Variants of an antibody Fv against a KTSC domain-containing protein

The target was a KTSC domain-containing protein, or possibly one domain of it: MRPREEFFSREDRYSLGFDDESGRYVVSSPVSTGVVDYEEYFELTASQYAQMLADPATAVTFIEECRRREHDDLLMQQPGWNRGTPV

The starting Fv, with its heavy chain (HC) and light chain (LC) each numbered sequentially, was: VH: QVQLVQSGAEVKKPGASVKVSCKAFGYTFTKYVMHWVRQAPGQGLEWVGWIVIAIGNTNYAQKFQGRVTMTRDTSISTAYMELSRLRSDDTAVYYCARTQLGRLELDIWGQGTMVTVSS VL: DIQMTQSPSSVSASVGDRVTIACRASESIKKRLNWYQQRPGKAPQLLIYAADNLHSGVPSRFSGSGSGTDFTLTINSLQPEDFATYYCQQFKNGIFTFGGGTKLEIK

Modelled complex:
Amino acid sequence: MRPREEFFSREDRYSLGFDDESGRYVVSSPVSTGVVDYEEYFELTASQYAQMLADPATAVTFIEECRRREHDDLLMQQPGWNRGTPV
Amino acid sequence: QVQLVQSGAEVKKPGASVKVSCKAFGYTFTKYVMHWVRQAPGQGLEWVGWIVIAIGNTNYAQKFQGRVTMTRDTSISTAYMELSRLRSDDTAVYYCARTQLGRLELDIWGQGTMVTVSS
Amino acid sequence: DIQMTQSPSSVSASVGDRVTIACRASESIKKRLNWYQQRPGKAPQLLIYAADNLHSGVPSRFSGSGSGTDFTLTINSLQPEDFATYYCQQFKNGIFTFGGGTKLEIK
Repeated sequence: MRPREEFFSREDRYSLGFDDESGRYVVSSPVSTGVVDYEEYFELTASQYAQMLADPATAVTFIEECRRREHDDLLMQQPGWNRGTPV
Repeated sequence: QVQLVQSGAEVKKPGASVKVSCKAFGYTFTKYVMHWVRQAPGQGLEWVGWIVIAIGNTNYAQKFQGRVTMTRDTSISTAYMELSRLRSDDTAVYYCARTQLGRLELDIWGQGTMVTVSS
Repeated sequence: DIQMTQSPSSVSASVGDRVTIACRASESIKKRLNWYQQRPGKAPQLLIYAADNLHSGVPSRFSGSGSGTDFTLTINSLQPEDFATYYCQQFKNGIFTFGGGTKLEIK
């Protein structure tokens, strides 16, 4: 998955973008298995996406919840047996 | 040169609507949030709401919910604020001002548009 | 929602004086506070962002400090162009809130 990036936070390690193929807004953050690094993508409503673009603190709160696995129902790609952990 | 240029002064009667425009110059319009802030004569600044230019989604101050509509036309780099069912206490200068995505400060302001509501 | 209390509402001072203006938030906003200057008849202009960072082109006689709920704007050695109204502003949970303003007048 390669969304069109609208915003990237180096400090808080997340990206906000739009996936043309699915037509979905997404937030992503990096994970690692220790060997392989990749991005986990979470689907957002248009309202959530706009809030996160306008207020970085809202994005940070949400992505920290994602890192605690509190939003796995929003994952765009189901994790495999060896799911990475937040980095 | 980065600037925001607003439409001219308006005089309206109570019950009417007003639509103020704000044209952006010298920057990538879609990489910003546009805010609207008003100032009644002799009074302080009052936030009206914002619009995320890239996707058109908005957030309004509770006091204006149901009366304000913020839109934009990205083809001409212009944001709009429409306020309906005007009353005399809506008399104010209305400013547009931008924040960069990921930032919280209003770094560039328009010159303001005076809206006068009188019988 | 967060209330911003700004004090004093007005202050008289002379060129060369040092002035301090206060802003208090009803709950912690960390350093998410900005300061604006509005000269008579003009649009506001950004002075300080994130509590203590000077915006580009702002003279070094302006400084900001504070964190949490209590913030100050200090103007050292006032100049004639500094006689204006000053506003603090925060942004939390998608909501902007301005302080009531402080009018700095020539004595």

All structures and changes in binding described here were computed predictions, not laboratory measurements.

In round 1, HC L101→Y + HC L104→T + LC F91→V produced tighter predicted binding than the start. In CDR-H3, Y101 kept the leucine's contacts with target F7 and L53 and also reached E6, while T104 settled against target P56, which L104 had only grazed. In CDR-L3, V91 stayed on target D55 but left A54. Elsewhere, LC N93 gained a backbone hydrogen bond to target Q51, HC K31 lost its hydrogen bond to the target E6 backbone, and HC V52 came off target L53. Closer CDR-H3 packing may have outweighed the losses, though no mutation was isolated. This variant became the template, the design on which further mutations were made.

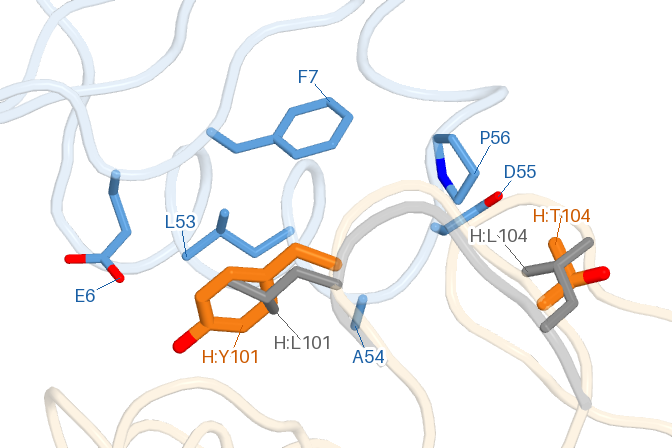
HC L101→Y + HC L104→T, with old side chains in gray, new ones in orange, and target E6, F7, L53 and P56 among the residues in blue. Only one of the repeated predictions is pictured each time, with dashes for its possible hydrogen bonds; only those that persist from model to model count as bonds in the text.

Round 2 tried HC I55→W + LC G94→H, and predicted binding moved sharply downward. The CDR-H2 tryptophan kept target Y25 and Y49, lost A50, and reached E6 and F18. LC H94 retained the backbone hydrogen bond to target D55 and leaned on Q51, while LC N93 lost its bond to that glutamine. Either larger side chain may have disturbed the fit.

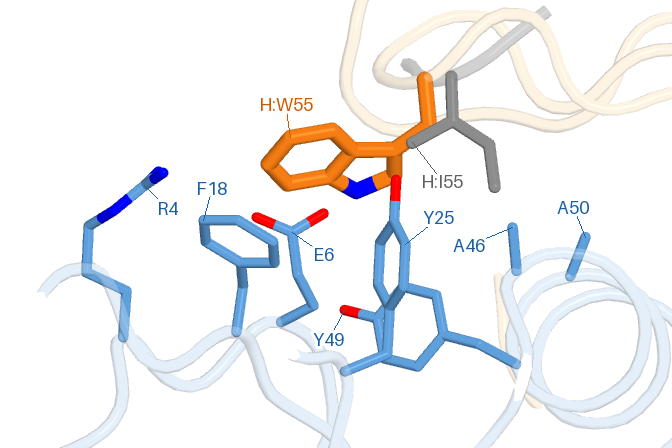
HC I55→W among target E6, F18, Y25, Y49 and A50.

As for HC W50→G + HC Y101→N + LC R32→W in round 3, the Fv ended up with far worse predicted binding than the template. It could not be placed reliably on the target, so its new contacts were unknown. Previously, HC W50 had covered target A50, Q51 and A54, HC Y101 had met target E6, F7 and L53, and LC R32 had rested on target A57. Losing two aromatic surfaces was a plausible cause, as was the added bulk in CDR-L1.

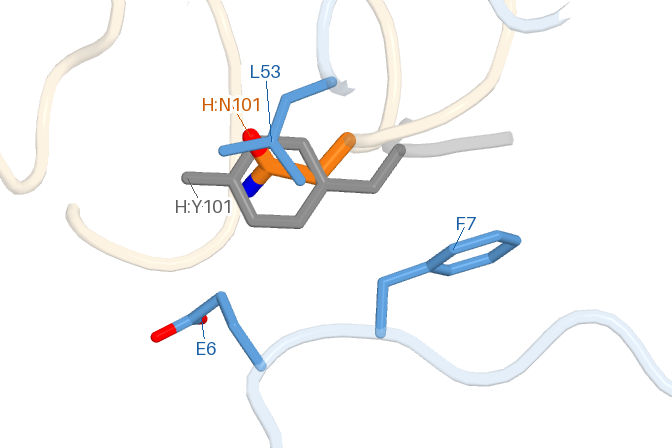
HC Y101→N near target E6, F7 and L53, with the variant laid onto the template's pose.

Carrying HC N57→V + HC Q100→D + HC D107→G, the round 4 variant was predicted to bind much like the template, and was not kept. HC V57 lay against target A46 and A50, as the asparagine had. HC D100 came just within reach of target L53, and HC position 107 had no lasting contact before or after. A new hydrogen bond between the backbones of HC G102 and target L53 brought no net gain.

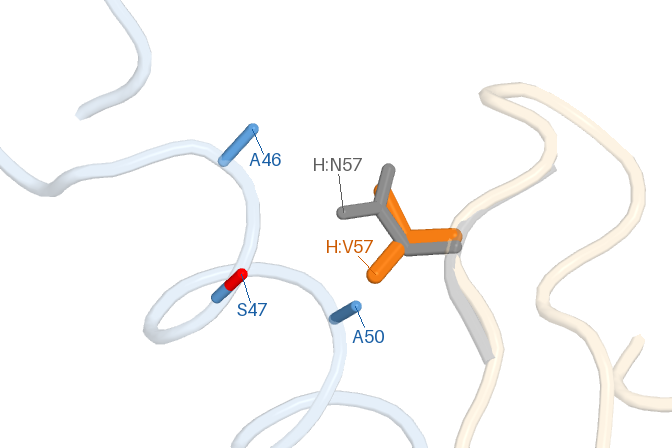
HC N57→V beside target A46, S47 and A50.

The bottom line on round 5, HC R103→Q + LC K92→T + LC F96→L, was essentially unchanged predicted binding. HC position 103 still skimmed target A54 and P56, LC position 92 still skimmed target D55, and LC position 96 lost a faint contact with target A54. The HC G102 backbone bond appeared again. These peripheral side chains seemed to contribute little, and the template stayed as it was.

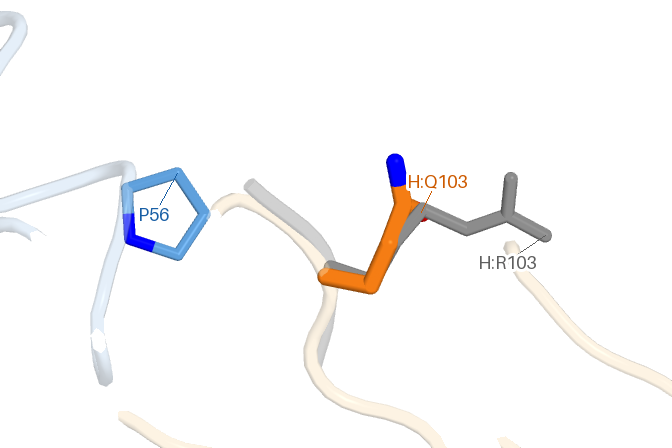
HC R103→Q beside target P56.

What HC N57→H produced in round 6 was tighter predicted binding. This CDR-H2 position met target A46 and A50 both before and after, so the contacts did not explain the gain, although the histidine ring may have covered these small helical residues more fully. Made alone, the mutation could be credited, and it entered the template.

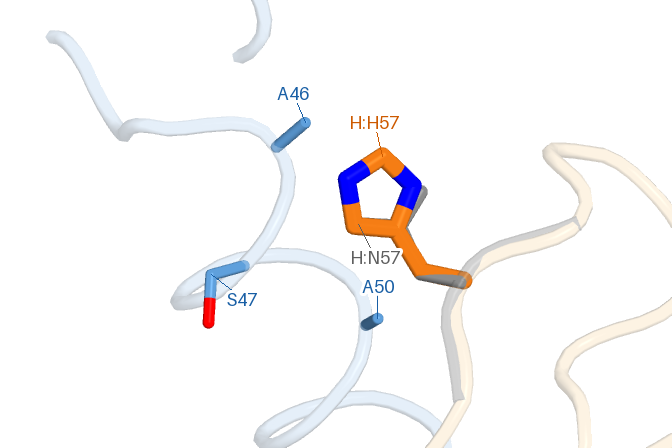
HC N57→H beside target A46, S47 and A50.

With HC V33→M + LC R32→W in round 7, the direction of predicted binding was steeply downward. HC V33 in CDR-H1 had touched target A54, and LC R32 target A57, but no dependable arrangement emerged for the variant. Both mutations put bulkier groups opposite alanines, where space may have been tight. LC R32→W was shared with round 3, which made it suspect without isolating it.

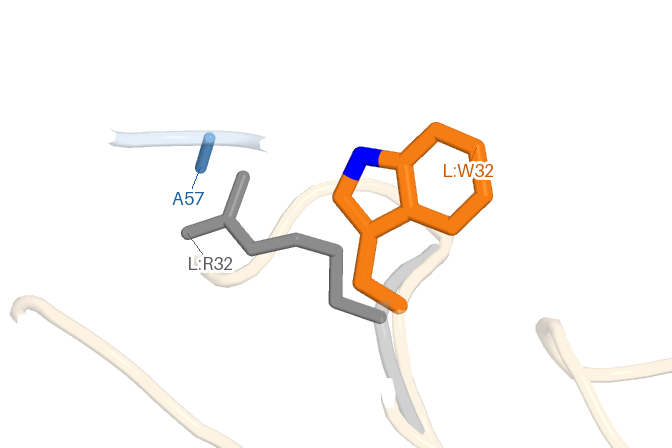
LC R32→W near target A57, with the variant laid onto the template's pose.

As for round 8, HC V33→I + LC K92→R left modelled binding about where it had been. HC I33 added target L53 to the contact with A54, and the HC G102 backbone bond formed, while LC R92 remained at the fringe of target D55. However, HC H57 lost target A46 and LC N93 lost its bond to target Q51. Gains and losses may have cancelled, and the template was retained.

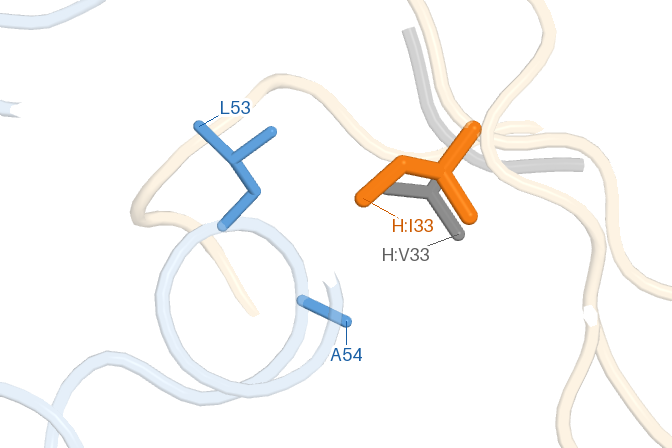
HC V33→I beside target L53 and A54.

Carrying HC G102→V alone, the round 9 variant was predicted to be a far weaker binder than the template. The glycine had lightly touched target F7, L53 and P56, whereas valine pressed on P56 only. CDR-H3 probably needed glycine's small size or backbone freedom to lie close to the target here.

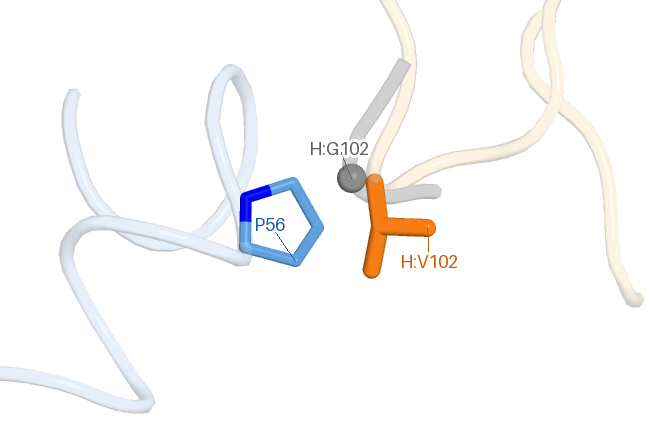
HC G102→V near target P56, with the template laid onto the variant's pose.

The bottom line on HC R103→Q + LC R32→K + LC N93→Y in round 10 was poorer predicted binding. LC K32 lost the arginine's contact with target A57 and only brushed P56. LC Y93 preserved the backbone bonds to target Q51 and D55, HC Q103 stayed peripheral, and the HC G102 backbone bond formed. Since HC R103→Q had been tolerated in round 5, the LC mutations were the likelier cause.

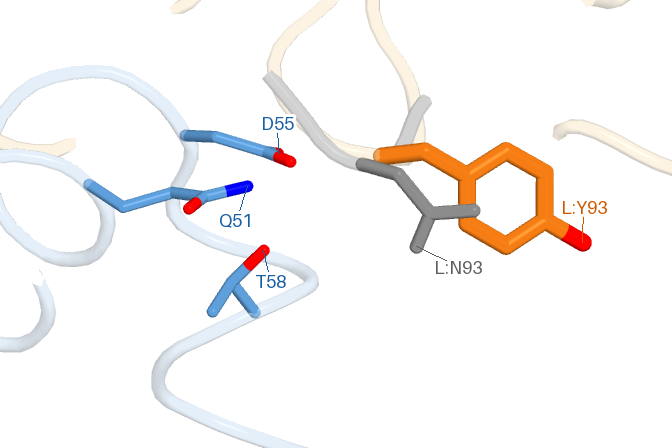
LC N93→Y beside target Q51, D55 and T58.

In round 11, HC R103→I + LC V91→R produced much weaker predicted binding. LC R91 stayed against target D55 and added a salt bridge to it, HC I103 remained marginal, and the HC G102 backbone bond formed. These contacts did not account for the drop. One possibility was that burying a long, charged side chain cost more than the salt bridge returned.

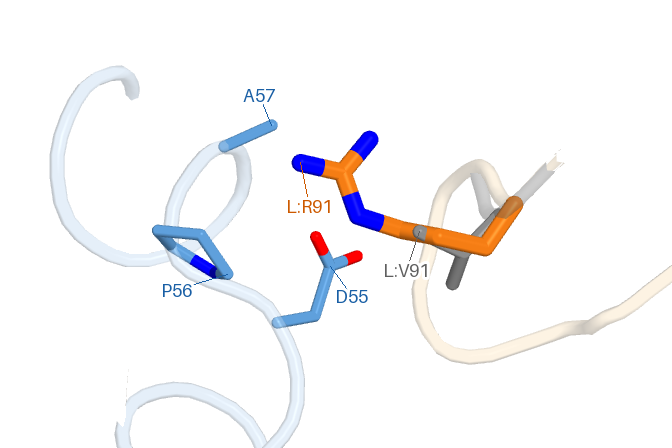
LC V91→R beside target D55, P56 and A57.

Round 12 tried HC W50→F + LC N93→S, and predicted binding went down. The smaller CDR-H2 ring held target A54 but no longer reached A50 or Q51. LC S93 kept the backbone bonds to target Q51 and D55, and the HC G102 bond appeared. Reduced coverage of the helix was the simplest explanation, though a role for the LC asparagine side chain could not be excluded.

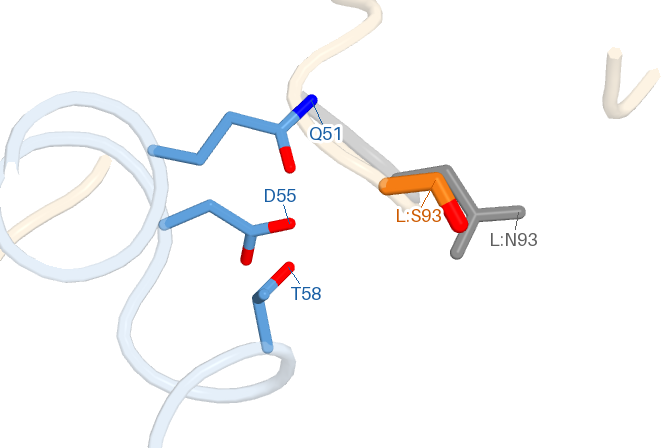
LC N93→S beside target Q51, D55 and T58.

As for HC H57→I + HC G102→N in round 13, the Fv ended up binding far worse in the prediction. HC I57 kept target A46 and A50. HC N102 lay against target F7 and P56, hydrogen-bonded to Y14, and made the backbone bond with L53. Read alongside round 9, this suggested that added contacts could not make up for losing the glycine.

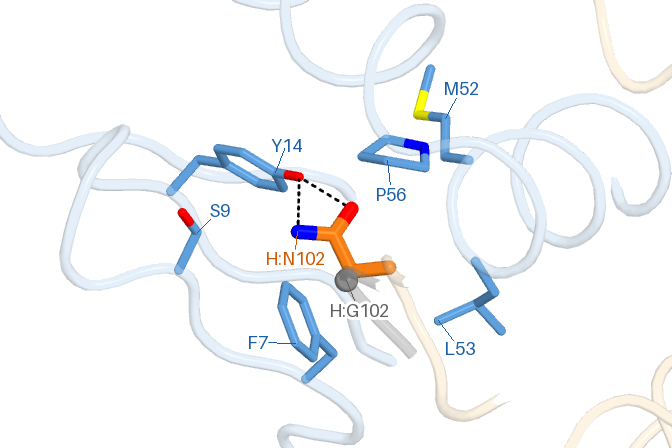
HC G102→N among target F7, Y14, L53 and P56.

Carrying HC V33→I + HC H57→V, the round 14 variant was predicted to be a stronger binder, and it became the template. HC I33 spanned target L53 and A54, HC V57 held target A46 and A50, and the HC G102 backbone bond formed, all without the losses of round 8. Each new residue had already appeared in a neutral variant, in rounds 4 and 8, so the benefit may have depended on pairing them, or been masked earlier by other mutations.

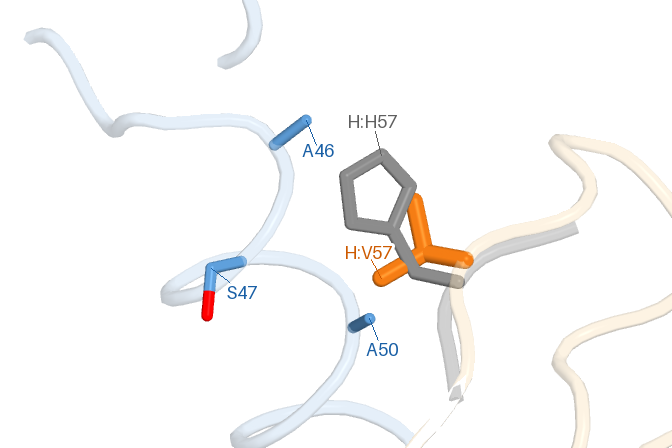
HC H57→V beside target A46, S47 and A50.

The bottom line on LC G94→A in round 15 was little change in predicted binding. Alanine kept the backbone bond to target D55 and added a contact with Q51. There appeared to be room for a methyl group but no reward for it, and the template kept glycine.

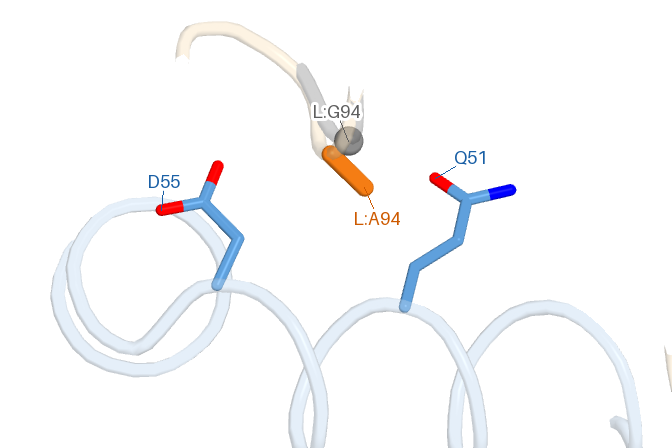
LC G94→A beside target Q51 and D55.

What HC I33→M + HC Y101→F produced in round 16 was far weaker predicted binding. HC M33 still met target L53 and A54. HC F101 kept target F7 and L53 and touched E6, which the tyrosine in this template did not. The contacts left the loss unexplained. Methionine had also featured in round 7 and may have fitted less well than a compact branched residue, but the missing tyrosine hydroxyl could equally have mattered.

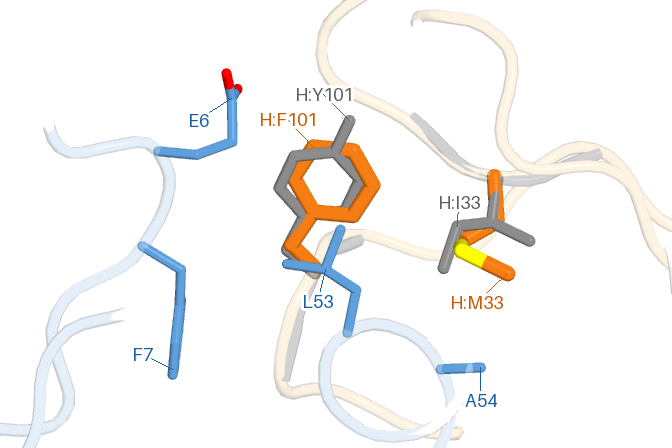
HC I33→M + HC Y101→F beside target E6, F7, L53 and A54.

With HC K31→Y in round 17, predicted binding moved in neither direction to speak of. The CDR-H1 lysine's salt bridge to target E6 disappeared, and tyrosine found no stable contact in its place. The bridge was probably worth little, as is common for charge pairs exposed to water. The mutation was not carried forward.

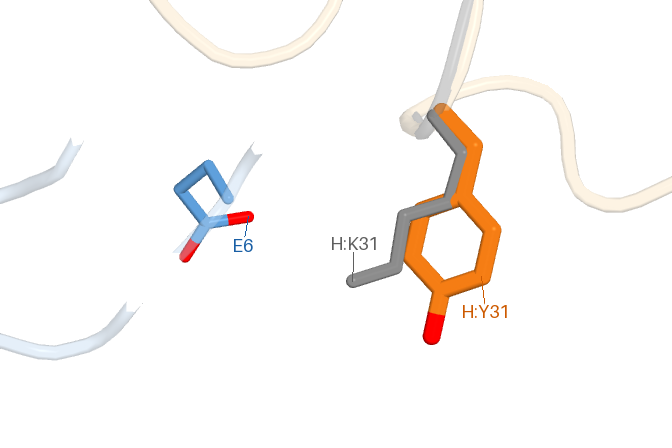
HC K31→Y beside target E6.

The best design overall was the round 14 variant, predicted to bind far better than the start and modelled with a confident interface. It differed from the start by HC V33→I + HC N57→V + HC L101→Y + HC L104→T + LC F91→V, and its sequence was: VH: QVQLVQSGAEVKKPGASVKVSCKAFGYTFTKYIMHWVRQAPGQGLEWVGWIVIAIGVTNYAQKFQGRVTMTRDTSISTAYMELSRLRSDDTAVYYCARTQYGRTELDIWGQGTMVTVSS VL: DIQMTQSPSSVSASVGDRVTIACRASESIKKRLNWYQQRPGKAPQLLIYAADNLHSGVPSRFSGSGSGTDFTLTINSLQPEDFATYYCQQVKNGIFTFGGGTKLEIK

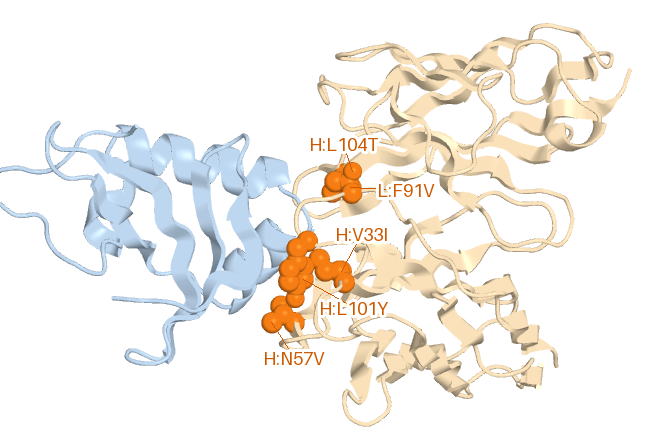
The whole final complex, with the target in pale blue, the Fv in pale orange, and side chains that differ from the start as orange spheres.

Taken together, the predictions favored close, largely nonpolar coverage of the target's alanine-rich surface from A46 to A57. That meant a broad tryptophan at HC 50 over target A50, Q51 and A54, flanked by the branched pair HC I33 and HC V57, with HC V52 on target A50 and HC I55 on target Y25 and Y49. In CDR-H3 they favored tyrosine at HC 101 against target F7 and L53, a small threonine at HC 104 against target P56 and, most clearly, glycine at HC 102. On the LC, they favored R32 against target A57 and a compact V91 against target D55, with LC N93 and a small residue at LC 94 supplying backbone hydrogen bonds.

HC 31, 100, 103 and 107 and LC 92 and 96 each accepted a substitution with little predicted effect. The predictions argued most directly against a side chain at HC 102. From combined mutations only, they also disfavored shrinking HC W50, replacing HC Y101, LC R32 or LC N93, and placing methionine at HC 33, tryptophan at HC 55, arginine at LC 91 or histidine at LC 94. An extra hydrogen bond or salt bridge was not by itself a sign of better predicted binding.